# What a colicin D domain-containing protein asks of an antibody

Target, a colicin D domain-containing protein from Mycobacteriales: MIDEVPLQTDLRQIEEKYSQHAEDFGVTDPRGRAGFGNFDRALKQFVDDPATMHIQGTFRGQPAILNYNPDSGLCVIQKPDGTFISGWKLSPEQTHNVLTRGSL

Starting antibody, with the H and L chains each numbered sequentially: VH: QVQLVESGGGVVQPGRSLRLSCAASGFTSRNPLMHWVRQAPGKGLEWVALIIDERDLTYYADSVKGRFTISRDNSKNTVYLQVNTLRAEDTALYYCARLNPRLRNGVLNGLGYWGQGTLVTVSS VL: QSVLTQPPSVSAAPGQMVTISCSGSSSNIGRKGASWYQHLPGTAPKLLIYDNNKRPSGIPDRFSGSKSGTSVTLGITGLQTGDEADYYCGTGGSDIPAVVFGGGTKLTVL

Modelled complex:
């Protein structure tokens, strides 16, 4: 039984989140086509990592999947349909909220 | 093969201390969430403590707060439970347990991996 | 203490079926769902059911789970003498990411 929801990205959302968050995922390329591709791949590899938890929860009050990895403290957020929303390294307070009530 | 092995239990007098160890092997994650769960003789399972490795986030049951300390040594893939000021009611088989992150939606409360337990007996 | 309520014992004959209930609240089972564990004395507890009704790999389909509101139920069909064990439900803690266990149910196979 497979209950993974593939991360679906589009270029506009990748571009929008790149400057703010790509470095959290190890992507330090200059802003541009190569950097956006590397960020997209890093996000998908992150969600597929065996250590990443896939938490059914909410983001800003809306249903979401919170893909949290305790090794890195990183989280990638997607809609229930898989659509990439954002991702970053969680604060201790955000980590607490994710692990107790499944919310960001 | 994934394995958790507890050690460090023993027979001790009230007020004394022990350090319990949970050695992990075969996991792909270096810094897993690790729980301690105990079972006193004739009783049910009782959650005791949790460590979330990356940031030293720790949580304790009220019954052990201030007396027990969970910690880790990443170089040994080992989580510790320092059990201080032991009381008769702390007599129990102590398990370490871990979530399986690939089990969707149950990951917050689905403890998929358990060790064999280490026995702590507190008696005078 | 036991914020999750289970019957202390249940029994049935080999080949029959049994259910074990676990009642919680909106803040635990209602929001977070539940898991079930089989515990044979002298062994480690074993996860049978997670996320109310899902089986980990290696758990036979004669073990099933369901949720109704703030309660969950473990079903065991085709009972075998090896199923004689203690069974615990578990859920997430309200204020901390603990696992909160029910008091346990002893299953006797007669």
């Amino acid at each position: 039984m497979i209950d993974e929801v593939p991360l679906q990205t589009d270029l506009r959302q990748i571009e929008e989140k790149y400057s703010q968050h790509a470095e959290d995922f190890g992507v330090t390329d200059p802003r541009g086509r190569a950097g956006f591709g590397n960020f997209d791949r890093a996000l998908k590899q992150f969600v597929d990592d065996p250590a990443t938890m896939h938490i059914q929860g909410t983001f800003r009050g809306q249903p979401a999947i919170l893909n949290y990895n305790p090794d890195s403290g990183l989280c990638v957020i997607q809609k229930p349909d898989g659509t990439f929303i954002s991702g970053w390294k969680l604060s201790p307070e955000q980590t607490h909220n994710v692990l107790t009530r499944g919310s960001l | 093969q994934v394995q958790l092995v507890e050690s460090g239990g023993g027979v001790v007098q009230p007020g004394r201390s022990l350090r319990l160890s949970c050695a992990a092997s075969g996991f792909t994650s270096r810094n897993p969430l690790m729980h301690w769960v105990r079972q006193a003789p004739g009783k049910g399972l009782e959650w005791v403590a949790l460590i979330i490795d990356e940031r030293d986030l720790t949580y304790y049951a009220d019954s052990v707060k201030g007396r027990f300390t969970i910690s880790r040594d990443n170089s040994k893939n080992t989580v510790y439970l320092q059990v201080n000021t032991l009381r008769a009611e702390d007599t129990a088989l102590y398990y370490c347990a871990r979530l399986n992150p690939r089990l969707r939606n149950g990951v917050l409360n689905g403890l998929g991996y358990w060790g064999q337990g280490t026995l702590v007996t507190v008696s005078s | 203490q036991s914020v999750l309520t289970q019957p202390p014992s249940v029994s049935a004959a080999p080949g029959q079926m049994v259910t074990i209930s676990c009642s919680g609240s909106s803040s635990n089972i209602g929001r977070k769902g539940a898991s079930w564990y089989q515990h044979l004395p002298g062994t480690a507890p074993k996860l049978l059911i997670y996320d109310n009704n899902k089986r980990p790999s290696g758990i036979p389909d004669r073990f099933s789970g369901s949720k109704s509101g703030t309660s969950v139920t473990l079903g065991i069909t085709g009972l075998q003498t090896g199923d004689e064990a203690d069974y615990y439900c578990g859920t997430g803690g309200s204020d901390i990411p603990a696992v909160v266990f029910g008091g346990g149910t002893k299953l006797t196979v007669l």

The structures and the binding changes described here all come from a structure prediction model, not from the lab.

1. What happens when a basic residue near an acidic patch turns acidic? This variant carries H:R104E in CDR-H3 and L:I96L in CDR-L3. H:R104 hydrogen-bonds to the backbone of the target's D3 and packs against that residue, while L:I96 grazes target T100. Predicted affinity is essentially unchanged, so the starting antibody remains the working design. H:E104 now sits near D3 with the same negative charge, L:L96 still only grazes T100, and H:Y59 loses its hydrogen bond to target H96. The arginine's contact with D3 may have contributed little.

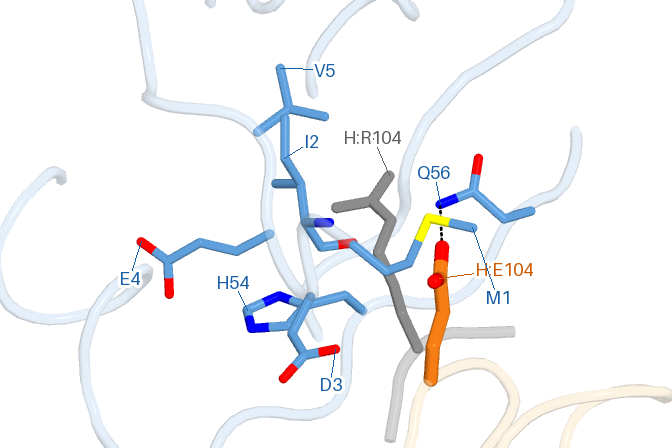
H:R104E beside target residues D3 and E4, with the old side chain in gray, the new one in orange and the target in blue. In every panel, a dashed line is a polar contact in that particular model; the discussion ignores those that don't recur across predictions.

2. Can tryptophan stand in for two polar residues? The substitutions are H:Y59W in CDR-H2 and H:N105W in CDR-H3. H:Y59 hydrogen-bonds to target H96; H:N105 hydrogen-bonds to target Q56 and packs on it. Predicted affinity stays about level, and neither substitution is kept. H:W59 packs on H96 instead, and H:W105 spreads over target V5, H54, Q56 and I65. The added aromatic contact probably just makes up for the lost hydrogen bonds.

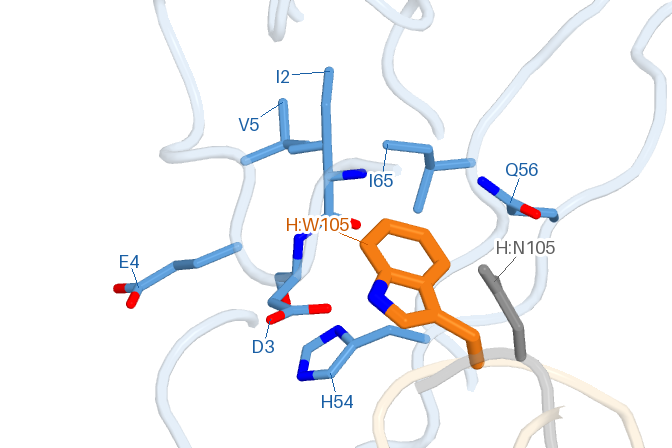
H:N105W with target residues V5, H54, Q56 and I65.

3. What if position 104 becomes aromatic rather than charged? H:R104Y is combined with H:G106N, also in CDR-H3. H:R104 holds the backbone of target D3, and H:G106 has no lasting contact. Predicted affinity is higher, and both substitutions enter the working design. H:Y104 now packs on target M53, H:N106 brushes I55 and Q56, and H:L99 gains contact with M53, though H:I52 loses its packing on target L99. An aromatic ring plausibly suits the greasy M53 better than arginine does, but the pair changed together, so the credit is shared.

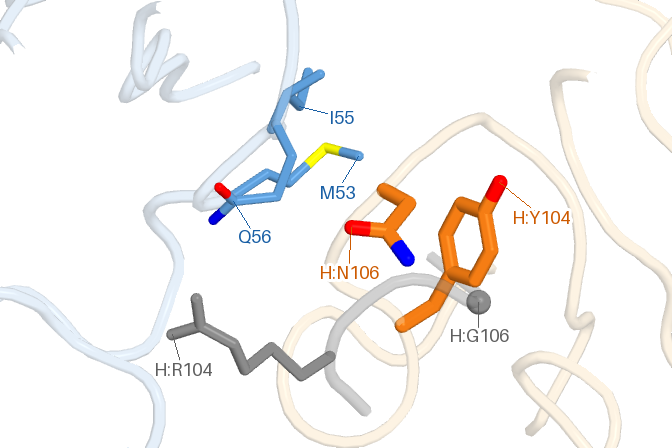
H:R104Y and H:G106N near target residues M53, I55 and Q56, with the old binder laid onto the new pose.

4. Does the charge at position 54 matter? This variant pairs H:E54K in CDR-H2 with H:R102L in CDR-H3. H:E54 forms a salt bridge with target K89 and packs on S72, whereas H:R102 only skims target P50. Predicted affinity is lower, and the working design stands. H:K54 does little more than brush target D71, H:L102 finds packing on target I2, and H:L99 lets go of M53. Placing a positive charge where glutamate had paired with a lysine is a likely cause, although H:R102L is not tested separately.

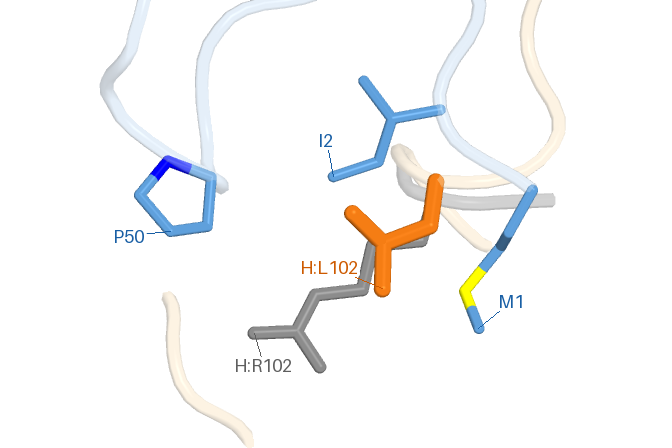
H:R102L near target residues M1, I2 and P50.

5. Is there room for a large side chain at position 101? The substitutions are H:P101Y in CDR-H3 and L:R31N in CDR-L1. H:P101 packs on target A51; L:R31 has no steady partner. The variant comes out roughly level with the working design in predicted affinity, so nothing carries over. H:Y101 covers A51, M53 and P70 of the target, H:I52 regains target L99, and L:N31 is as idle as the arginine was. The contacts do not explain why the extra packing brings no gain.

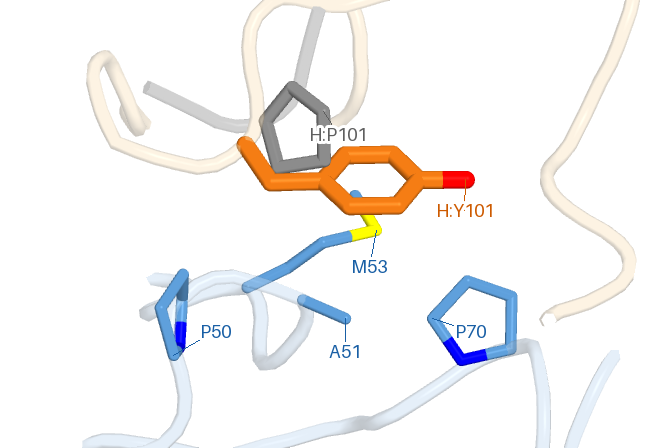
H:P101Y with target residues A51, M53 and P70.

6. Can moving a branch point in a side chain change the fit? H:L108I in CDR-H3 swaps one aliphatic residue for another of the same size, alongside L:G93D in CDR-L3. H:L108 barely reaches target L99, and L:G93 barely reaches T100. Predicted affinity is higher, and both substitutions join the working design. H:I108 now packs on L99, while L:D93 has no steady contact. Isoleucine's shape may fill the space beside L99 better, though the contribution of L:G93D remains unknown.

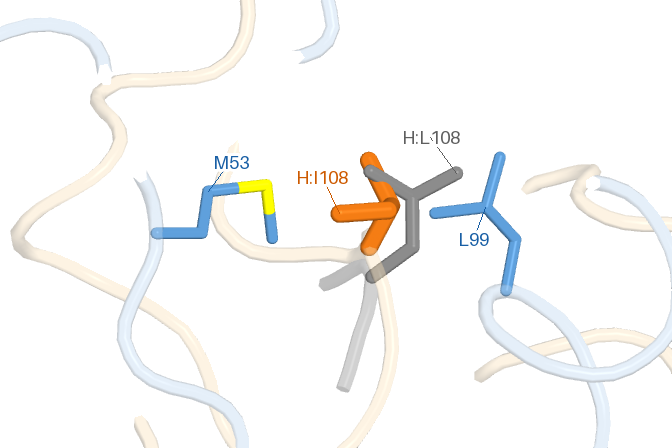
H:L108I near target residues M53 and L99.

7. How much rests on the middle of CDR-H2? Here H:D53T and H:L57F change together. H:D53 shares a backbone-to-backbone hydrogen bond with target P70 and packs on D71 and G73; H:L57 packs on target P92 and T95. Predicted affinity is much lower, and both are dropped. H:T53 keeps no steady contact, while H:F57 still packs on P92 and T95. Nearby, H:E54 loses its backbone bond to D71 and its packing on K89, and H:R55 loses its hydrogen bond to T95. The contacts point to the loss of aspartate more than to phenylalanine, without separating them.

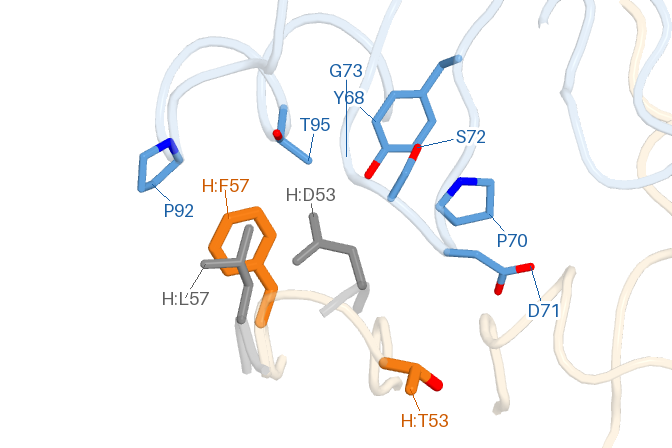
H:D53T and H:L57F among target residues P70, D71, G73, P92 and T95.

8. Do the CDR-H3 residues adopted earlier still matter? This variant carries H:N106S and H:I108L, the second undoing an earlier substitution. H:N106 brushes target I55 and Q56, and H:I108 packs on L99. Predicted affinity is lower, so the working design keeps both of its residues. H:S106 has no steady contact, H:L108 again only skims L99, and H:Y104 loses its packing on I55. H:I52 and H:V107 do gain contact with L99, but apparently not enough to compensate. The weaker fit of leucine at 108 is a reasonable suspect, with serine a possible accomplice.

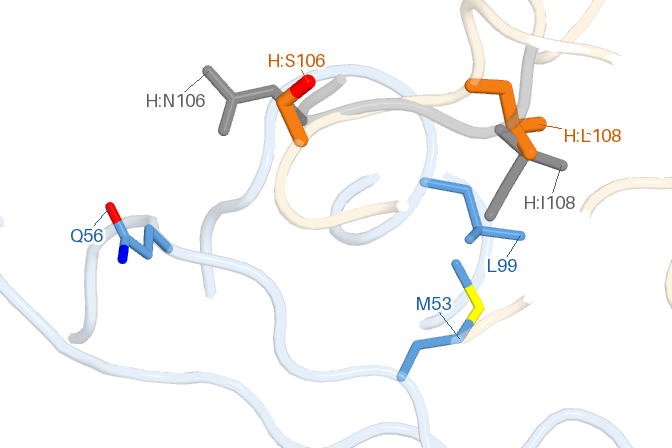
H:N106S and H:I108L near target residues M53, Q56 and L99.

9. Could an aromatic ring replace the arginine at position 55? H:R55F in CDR-H2 is tried with H:P101W in CDR-H3. H:R55 hydrogen-bonds to the backbone of target L90 and to T95, and it packs on K89 despite the like charge. H:P101 packs on target A51. Predicted affinity is far lower, and neither substitution is kept. H:F55 packs on S91 and P92, H:W101 holds nothing steadily, and H:D53 loses its contacts with P70, D71 and G73. Phenylalanine cannot replace the arginine's hydrogen bonds, which probably accounts for part of the drop.

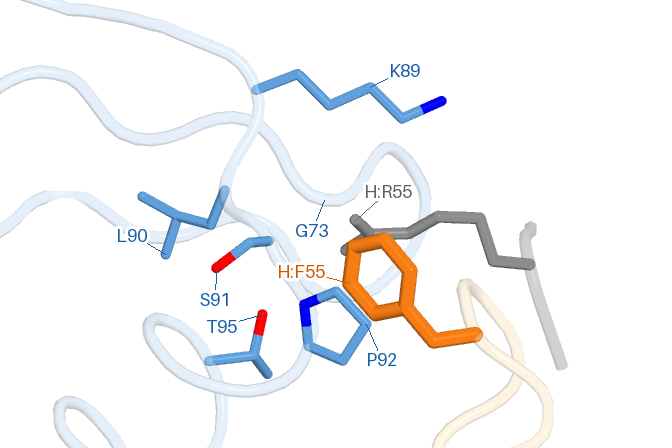
H:R55F among target residues K89, L90, S91, P92 and T95.

10. Will a flexible hydrophobic residue do at position 57? The variant joins H:L57M in CDR-H2 to L:Y50F in the light-chain framework. H:L57 packs on target P92 and T95, and L:Y50 hydrogen-bonds to the backbone of target M1. Predicted affinity barely moves, and the working design is left alone. H:M57 keeps the contacts with P92 and T95, while L:F50 packs on M1 without the hydrogen bond. Elsewhere, H:D53 loses contacts with P70 and D71, as H:I52 gains L99 and H:Y59 packs on H96. Methionine is probably tolerated because it is similarly greasy.

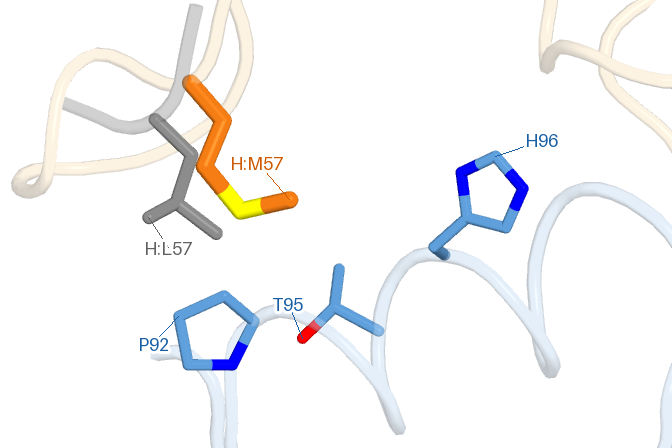
H:L57M with target residues P92, T95 and H96.

11. What does the asparagine in CDR-H1 contribute? H:N31P is paired with H:V107A in CDR-H3. H:N31 hydrogen-bonds to target D71 through both its backbone and its side chain, and packs on it; H:V107 only grazes target L99 and T100. Predicted affinity is lower, and both are set aside. H:P31 has no steady contact, and H:A107 merely brushes M53. H:N105 gains a hydrogen bond to target D3, but H:D53 and H:E54 lose backbone bonds to P70 and D71. Proline lacks asparagine's polar side chain, a likely part of the loss.

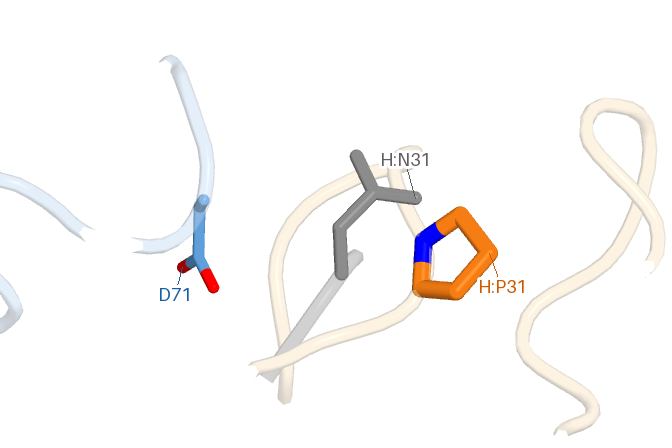
H:N31P beside target residue D71.

12. Does a ring with a hydroxyl group suit position 55? This time H:R55Y is combined with H:P101G. The arginine again bonds to the L90 backbone and to T95 of the target, and the proline packs on A51. Predicted affinity falls a long way, and the working design is unchanged. The model settles on no trustworthy placement for either new residue, so there are no new contacts to interpret. Tyrosine, though partly polar, lacks arginine's charge and reach, which may be why it does not substitute.

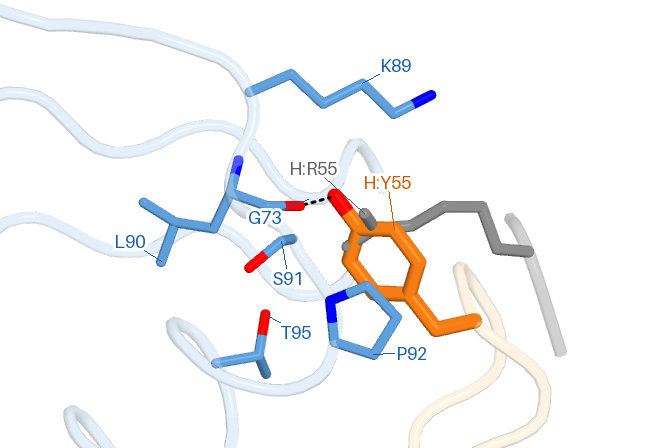
H:R55Y among target residues K89, L90, S91, P92 and T95.

13. What if two hydrophobic side chains are trimmed? The substitutions are H:I52V in CDR-H2 and H:L99V in CDR-H3. H:I52 lightly touches target Y68, P70 and L99, while H:L99 packs on target M53. Predicted affinity is higher, and both valines enter the working design. H:V52 now packs on target L99, though H:V99 only brushes M53 and H:D53 loses contacts with P70, D71 and G73. The smaller residue at 52 may settle more closely against L99, but the two substitutions are not separated.

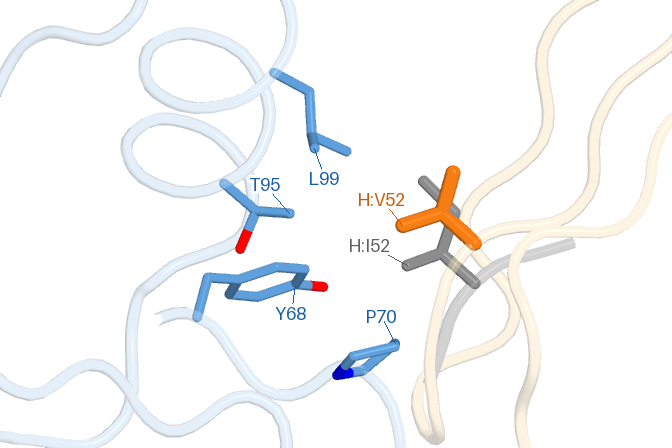
H:I52V near target residues Y68, P70 and L99.

14. Would a larger ring at position 33 cover more of the target? H:L33F in CDR-H1 comes with L:I96L in CDR-L3. H:L33 packs on target M53 and L99, and L:I96 brushes H96 and T100. Predicted affinity is much lower, so neither is retained. H:F33 does touch more, namely M53, Y68, P70 and L99, and L:L96 still grazes T100. Yet H:R30 loses its backbone bond to D71, H:L57 its packing on P92, and H:Y104 its packing on I55. Phenylalanine's bulk may disturb its neighbors.

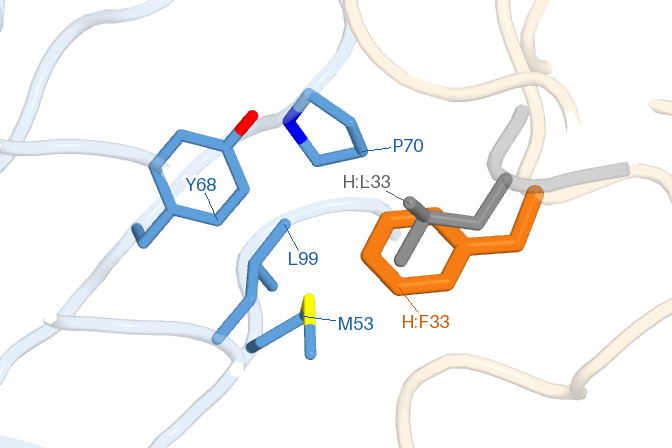
H:L33F among target residues M53, Y68, P70 and L99.

15. Can position 30 be aromatic, and position 52 regain its isoleucine? The variant carries H:R30F in CDR-H1 and H:V52I in CDR-H2. H:R30 makes a backbone hydrogen bond to target D71, and H:V52 packs on target L99. Predicted affinity is lower, and the working design holds. H:F30 only brushes D71, H:I52 still packs on L99, and H:P101 gains contact with M53. The lost bond to D71 is the clearest change, though isoleucine's extra bulk could also contribute.

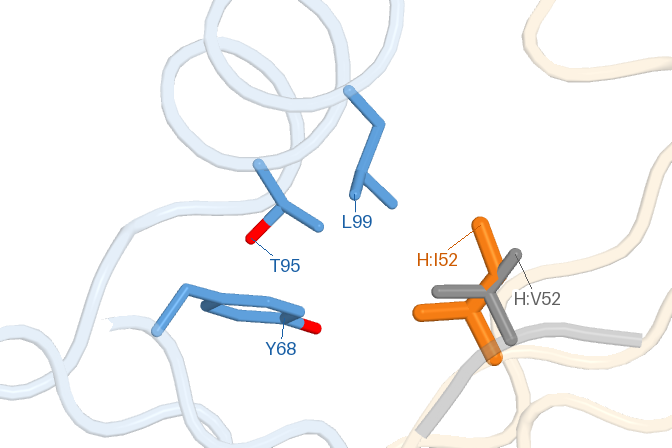
H:V52I near target residues Y68, T95 and L99.

16. What if the charge at position 55 is reversed? H:R55D is joined by L:S94V in CDR-L3. H:R55 hydrogen-bonds to the backbone of target L90 and to T95, while L:S94 has no steady contact. Predicted affinity is lower, and both are discarded. H:D55 makes no lasting contact, L:V94 just reaches T100, and H:L57 loses its packing on P92. Aspartate is probably too short to restore the arginine's bonds.

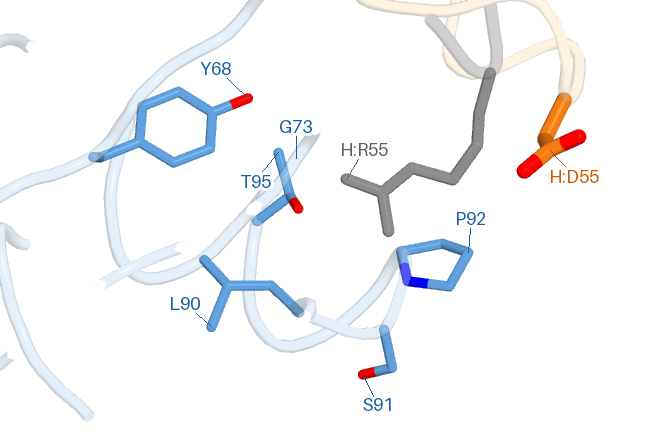
H:R55D among target residues L90, S91, P92 and T95.

The best design overall is the working design after trial 13, carrying H:I52V, H:L99V, H:R104Y, H:G106N, H:L108I and L:G93D. Its predicted affinity is far higher than that of the starting antibody.

Final antibody: VH: QVQLVESGGGVVQPGRSLRLSCAASGFTSRNPLMHWVRQAPGKGLEWVALIVDERDLTYYADSVKGRFTISRDNSKNTVYLQVNTLRAEDTALYYCARVNPRLYNNVINGLGYWGQGTLVTVSS VL: QSVLTQPPSVSAAPGQMVTISCSGSSSNIGRKGASWYQHLPGTAPKLLIYDNNKRPSGIPDRFSGSKSGTSVTLGITGLQTGDEADYYCGTGDSDIPAVVFGGGTKLTVL

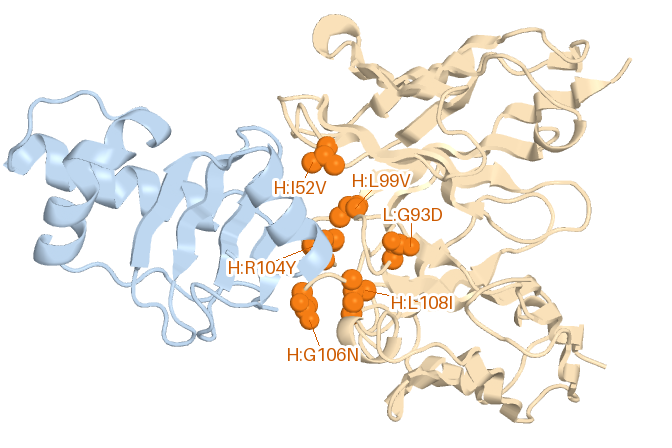
The whole final complex, with the target in pale blue, the binder in pale orange and the side chains that differ from the start as orange spheres.

What does this target want from a binder? The predictions favor a heavy chain that combines polar anchors with closely fitted hydrophobic residues. In CDR-H2, H:R55 is the firmest lesson: phenylalanine, tyrosine and aspartate all accompany lower predicted affinity, so a long, basic side chain that can bond to L90 and T95 looks preferable. Beside it, an acid at H:E54 suits K89, and H:D53 appears worth keeping. H:R30 and H:N31 in CDR-H1 hold D71 and seem poor places for phenylalanine and proline, respectively.

Around M53 and L99, size and shape seem to matter more than sheer contact. The predictions favor valine at H:52, leucine at H:33, tyrosine at H:104 and isoleucine at H:108, though every one of these was tested alongside another substitution. H:57 accepts leucine or methionine against P92 and T95, and H:59 accepts tyrosine or tryptophan against H96.

The things to avoid are removing the arginine at H:55, putting a positive charge at H:54 near K89, and adding bulk at H:33 simply to touch more of the target.